Student: The target is putative 2'-deoxynucleoside 5'-phosphate N-hydrolase 1.

Target sequence: MNLFFSASIRGGRDDVDLYADLINHLNRHGDVLTEHIGEQDVEAKEQAQGLTDADIYNQDVYWLREADAVIAEVTTPSLGVGYELGRAVAWDKPVLALYRPDADHELSAMVRGNPDVEVVEYETLDDARPTIDAFLSQHV

Starting minibinder: GPLTAREIREILDELLANATGPSPDGIRLVLALAEALDRYDGPEAEELRKRARKAFKSRRFNPERADRLYRAVRERQRQ

This is the structural model for those sequences.
Amino acid sequence: MNLFFSASIRGGRDDVDLYADLINHLNRHGDVLTEHIGEQDVEAKEQAQGLTDADIYNQDVYWLREADAVIAEVTTPSLGVGYELGRAVAWDKPVLALYRPDADHELSAMVRGNPDVEVVEYETLDDARPTIDAFLSQHV
Amino acid sequence: GPLTAREIREILDELLANATGPSPDGIRLVLALAEALDRYDGPEAEELRKRARKAFKSRRFNPERADRLYRAVRERQRQ
Repeated sequence: MNLFFSASIRGGRDDVDLYADLINHLNRHGDVLTEHIGEQDVEAKEQAQGLTDADIYNQDVYWLREADAVIAEVTTPSLGVGYELGRAVAWDKPVLALYRPDADHELSAMVRGNPDVEVVEYETLDDARPTIDAFLSQHV
Repeated sequence: GPLTAREIREILDELLANATGPSPDGIRLVLALAEALDRYDGPEAEELRKRARKAFKSRRFNPERADRLYRAVRERQRQ
């Protein structure tokens, strides 16, 4: 089972640790194609590798197409995450969006209102784990 | 003409031999090979897809071979 994890790489250190923990949990279910999202300085590493925007786009779209399901952390807004969710829905992939209610960021209606995206609110990693397990059991 | 599964295996073997680090052409090549595998089914194709995914995740390639191999694959695909 191939899994695509989507999250904003613009988050702070706390988000990086949360993403790594989510990815570790997802790895119990299958291969996380986007495992690098849980690493620090992912954007700097891509630039150091000499990847153009087209290279990043093409590899992202390839992984998204290869995925059996998409799990997104949508608390921190990202145009990239929004684009990936739209493509996933258009390709009829199961999509789970994990949102922490936060005073700083309201979840966009483009995500919350999409009937093909399962939006689940959570507060802690422990809250998210059973939600992920149930979602993957139902769809994959 | 289209790449055969045997040719895809040989290209992956060459690309990954003495791998030293990241290469843009290595990434581009692995993506091209993964796309070429779409025409094949069965255990060999599934194994090659797994190898391509692992290579892509590691980002470790032979950079001198990556440029040459990618250009050759691109030329082959134009035919």

Every structure and effect on binding here comes from computation, not experiment.

In the binder, Arg28 forms a salt bridge with target Asp55, Glu35 grazes target Arg65, and Phe56 rests on target Gln59 and Trp63. Is R28H+E35R+F56A likely to harm binding?

Tutor: Yes, likely harmful, and no reliable pose emerges. Losing the large Phe56 side chain may matter, but the mutations cannot be separated.

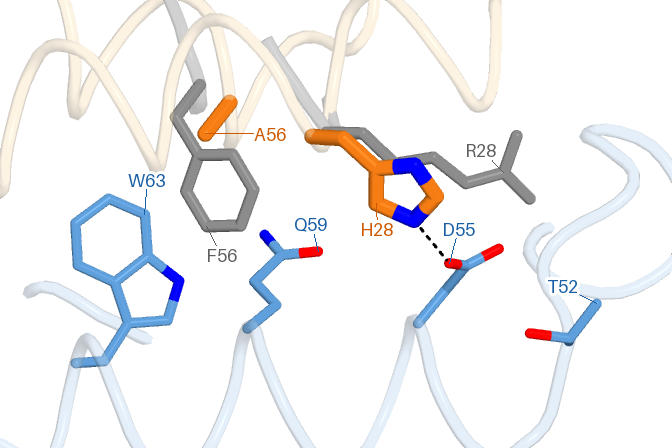
F56A and R28H near target Asp55, Gln59 and Trp63, with old side chains gray, new ones orange and target residues blue. Throughout, dashed lines are the polar contacts of just the one model drawn; only those that persist from model to model count as bonds in the text.

Student: Binder Ala34 touches target Tyr62, while binder Glu35 grazes target Arg65 and binder Asp38 pairs with it. What does A34Y+E35N+D38Q do to affinity?

Tutor: It reduces predicted affinity and leaves the pose uncertain. Tyrosine may crowd the interface, and neutral glutamine cannot keep the salt bridge.

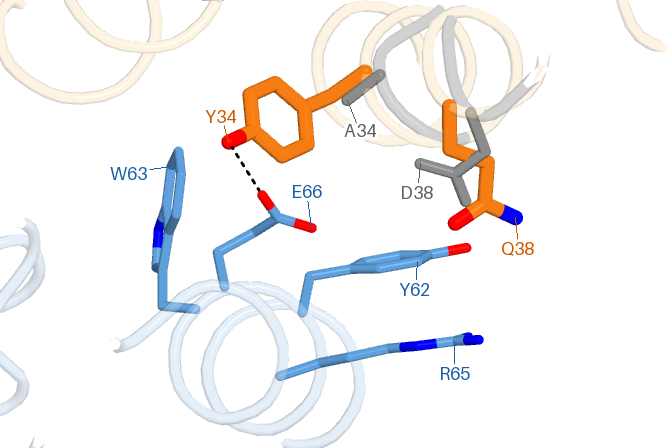
A34Y and D38Q near target Tyr62, Arg65 and Glu66.

Student: Binder Lys50 has no steady contact, while Arg53 and Phe56 both lean on target Trp63. Does K50R+R53A+F56L enhance binding?

Tutor: Yes, predicted binding improves greatly, making this the working design. Ala53 makes a backbone hydrogen bond to target Trp63 and meets target Glu66, which Arg50 grazes. Leu56 nestles against target Gln59, Tyr62 and Trp63, and binder Arg49 and Ala52 also reach Tyr62. Smaller side chains may let helix 3 settle closer, though no single mutation can be credited.

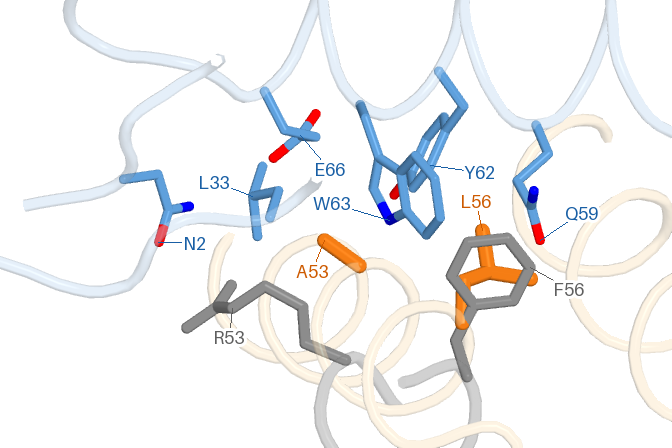
R53A and F56L near target Tyr62, Trp63 and Glu66.

Student: Binder Pro24, in helix 2, only brushes target Gln49, Gly50 and Leu51. Does P24V strengthen binding?

Tutor: Yes, it strengthens modelled binding and is kept. Valine sits against target Gly50 and Leu51, probably giving that loop a better hydrophobic partner.

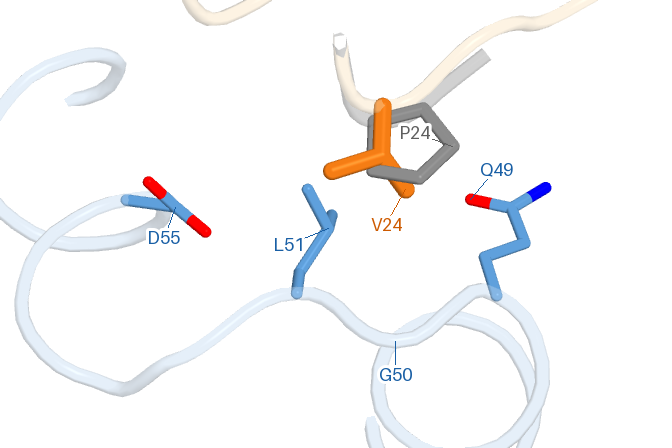
P24V near target Gln49, Gly50 and Leu51.

Student: Binder Ala53 contacts target Trp63 and Glu66, while binder Pro63 and Arg65, in helix 4, have no steady contacts. Is binding lower or higher after A53W+P63K+R65K?

Tutor: Much lower, by prediction. Trp53 lies against target Asp31 and Leu33 instead, and binder Ala52 loses target Tyr62. The bulky ring probably disturbs the close fit, although the other mutations may contribute.

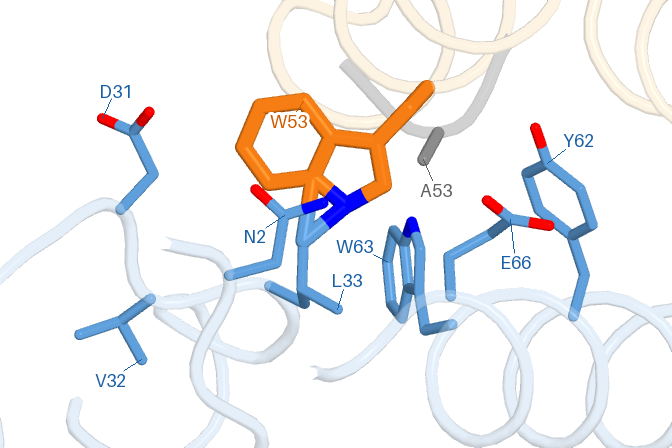
A53W near target Asp31, Leu33, Trp63 and Glu66.

Student: Binder Ser58, Tyr70 and Arg74 make no lasting target contact. Is S58E+Y70K+R74E likely to be harmful?

Tutor: No, likely beneficial, and all three join the working design. The new residues make no steady contact either, and a salt bridge from binder Lys54 to target Asp31 disappears, so the contacts do not explain the gain.

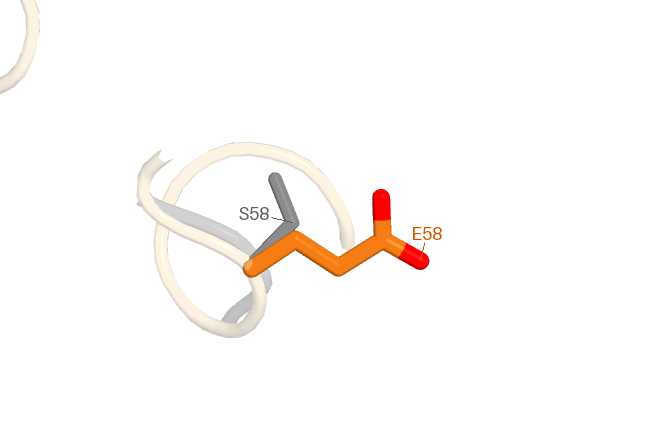
S58E, with no target residue close enough to draw.

Student: Binder Arg49 and Ala53 make backbone hydrogen bonds to target Tyr62 and Trp63, respectively. Binder Lys57 bonds to the backbone of target Val32 and pairs with target Glu35. What does R49L+A53E+K57R do to affinity?

Tutor: It sharply reduces computed affinity, with no dependable pose. One possible cause is that Glu53 brings bulk and negative charge beside target Glu66.

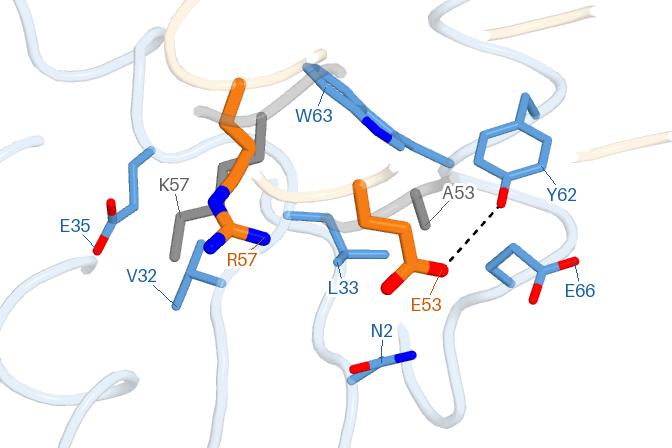
K57R and A53E near target Val32, Glu35 and Glu66.

Student: Binder Lys57 therefore still holds target Val32 and Glu35. Does K57Y alone enhance binding?

Tutor: No, it greatly reduces predicted binding. Tyrosine rests on target Trp63 instead, which apparently cannot compensate for the lost salt bridge and hydrogen bond.

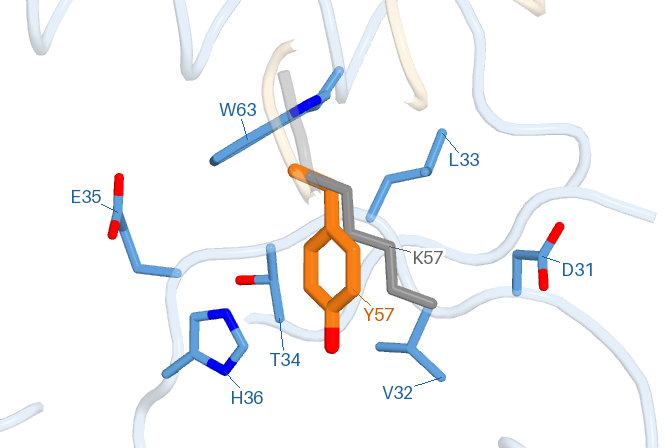
K57Y near target Val32, Glu35 and Trp63.

Student: Binder Arg28 lies against target Asp55 and forms a salt bridge with it. Does R28L strengthen binding?

Tutor: Yes, modelled binding strengthens, and the mutation is carried forward. Leucine still touches target Asp55, now joined by binder Leu31, while binder Val24 trades target Gly50 for Glu46 and Gln49. Better packing along helix 2 may outweigh losing the salt bridge, along with hydrogen bonds from binder Lys57 and Arg59.

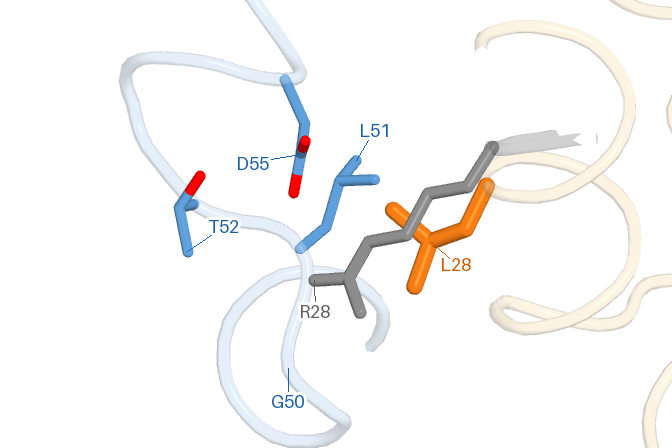
R28L near target Leu51 and Asp55.

Student: Binder Val24 touches target Glu46, Gln49 and Leu51. Binder Arg50 skims target Asn2 and Glu66, and binder Leu56 sits on target Tyr62 and Trp63. Is binding lower or higher after V24L+R50Q+L56H?

Tutor: Far lower in the prediction, with no trustworthy pose. Polar histidine may suit the aromatic patch poorly, though this variant does not isolate it.

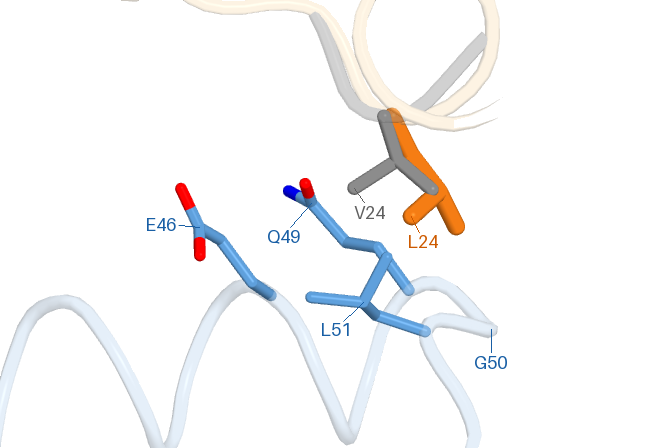
V24L, laid onto the earlier design's pose, near target Glu46, Gln49 and Leu51.

Student: Binder Lys57 now pairs with target Asp31 and Glu35 and lies along target Val32 and Leu33. Is K57Y likely to be harmful in this setting?

Tutor: Yes, likely very harmful, and this time the pose is unresolved. Both results suggest that this acidic loop favors lysine's positive charge.

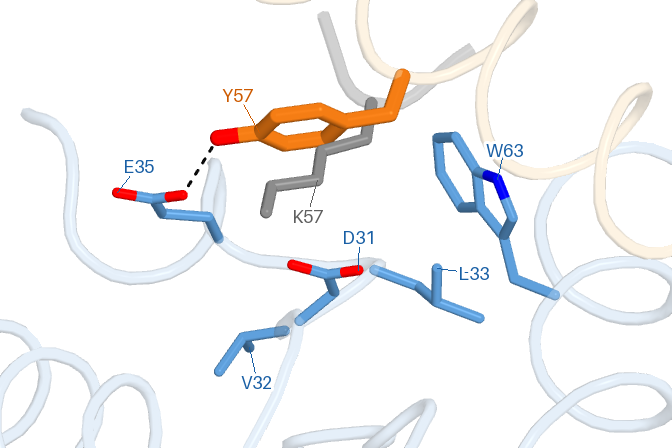
K57Y near target Asp31, Val32, Leu33 and Glu35.

Student: Binder Ala34 touches target Tyr62, binder Asp38 pairs with target Arg65, and binder Arg49 contacts target Tyr62 and Glu66. What does A34Q+D38S+R49H do to affinity?

Tutor: It reduces expected affinity steeply, and the binder cannot be placed reliably. Serine gives up the charge pair and glutamine may crowd target Tyr62, but histidine could also contribute.

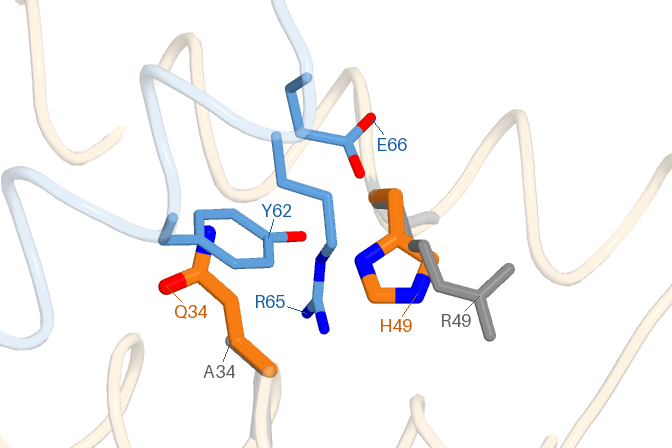
R49H and A34Q, laid onto the earlier design's pose, near target Tyr62, Arg65 and Glu66.

Student: Binder Ala34 and Asp38 retain those partners, and binder Lys57 holds the acidic loop. Does A34L+D38E+K57D enhance binding?

Tutor: No, predicted binding falls a long way, without a convincing pose. Asp57 would plausibly repel target Asp31 and Glu35, and the larger side chains on helix 2 may add strain.

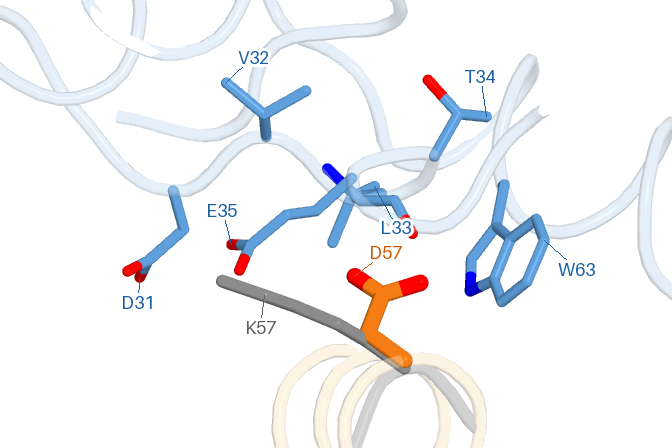
K57D, laid onto the earlier design's pose, near target Asp31 and Glu35.

Student: Binder Leu31 meets target Asp55 and Gln59, while binder Leu56 covers the aromatic patch and Lys57 the acidic loop. Does L31E+L56W+K57M strengthen binding?

Tutor: No, computed binding gets much weaker, and no clear pose appears. Glutamate may repel target Asp55, tryptophan may be too large, and methionine cannot form salt bridges.

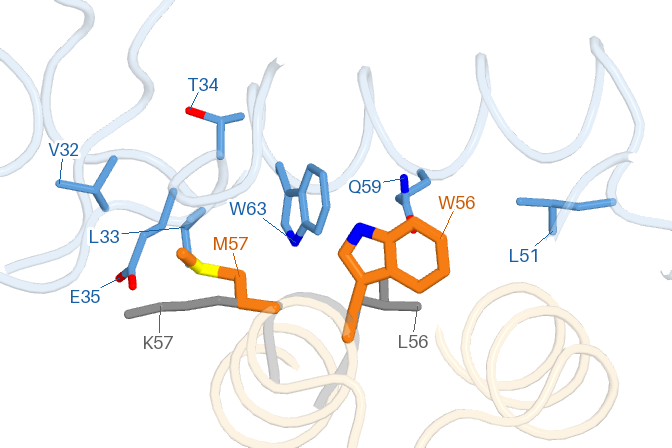
K57M and L56W, laid onto the earlier design's pose, near target Glu35, Gln59 and Trp63.

Student: Binder Leu56 rests on target Tyr62 and Trp63. Is binding lower or higher after L56A alone?

Tutor: Predicted binding is much lower, with no settled pose. Alanine is probably too short to cover those rings.

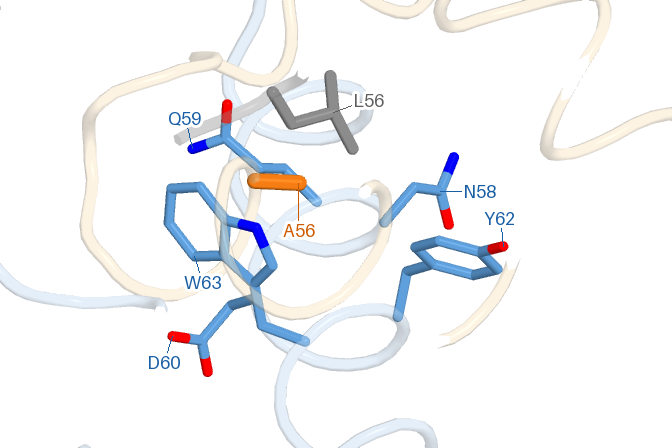
L56A, laid onto the earlier design's pose, near target Tyr62 and Trp63.

Student: Binder Ala52 also sits against target Tyr62. Is A52R likely to be harmful?

Tutor: Yes, likely very harmful. The pose is unreliable, but a long, charged side chain probably cannot fit where alanine does.

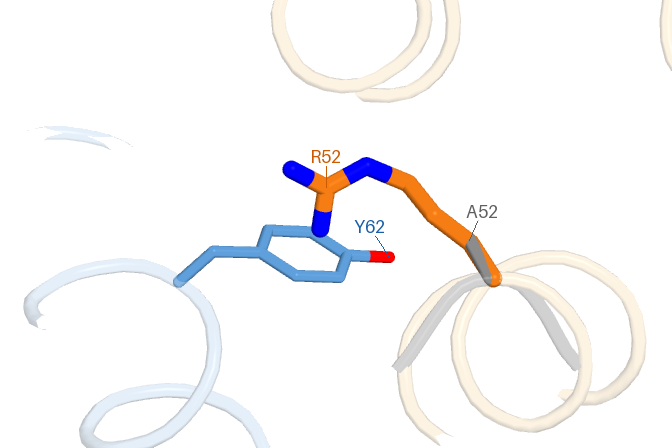
A52R, laid onto the earlier design's pose, beside target Tyr62.

Student: Which design is best overall?

Tutor: The working design carrying P24V+R28L+K50R+R53A+F56L+S58E+Y70K+R74E. Its interface is modelled with confidence, and it is predicted to bind far better than the starting design.

Final sequence: GPLTAREIREILDELLANATGPSVDGILLVLALAEALDRYDGPEAEELRRRAAKALKERRFNPERADRLKRAVEERQRQ

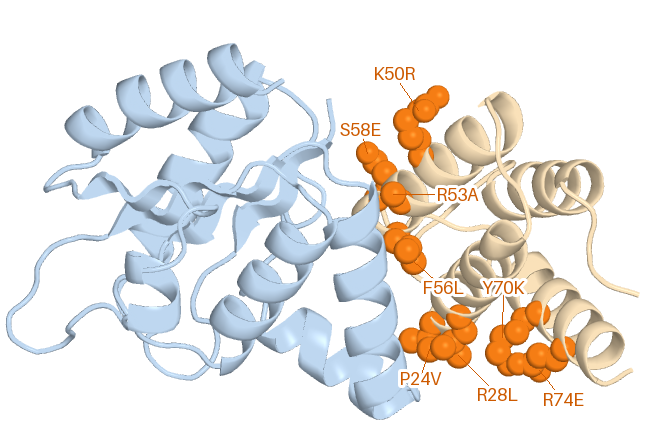
The whole final complex, with the target pale blue, the binder pale orange and side chains that differ from the start as orange spheres.

Student: What does this target want from a binder?

Tutor: The predictions favor a close fit of binder helix 3 against target Tyr62 and Trp63, with small residues at 52 and 53 and a medium hydrophobic one, leucine, at 56. They also favor lysine at 57, facing target Asp31 and Glu35.

On binder helix 2, they favor nonpolar packing, with valine at 24 against target Leu51 and leucine at 28 against target Asp55. Binder Ile27, Leu31, Ala34, Arg49 and Arg59 add contacts, as does the salt bridge from Asp38 to target Arg65, though no variant tests these individually.

The predictions argue against removing the positive charge at binder position 57, shrinking 56 to alanine or putting arginine at 52. Less certainly, because those mutations come in combinations, they also discourage bulk at 34 and 53.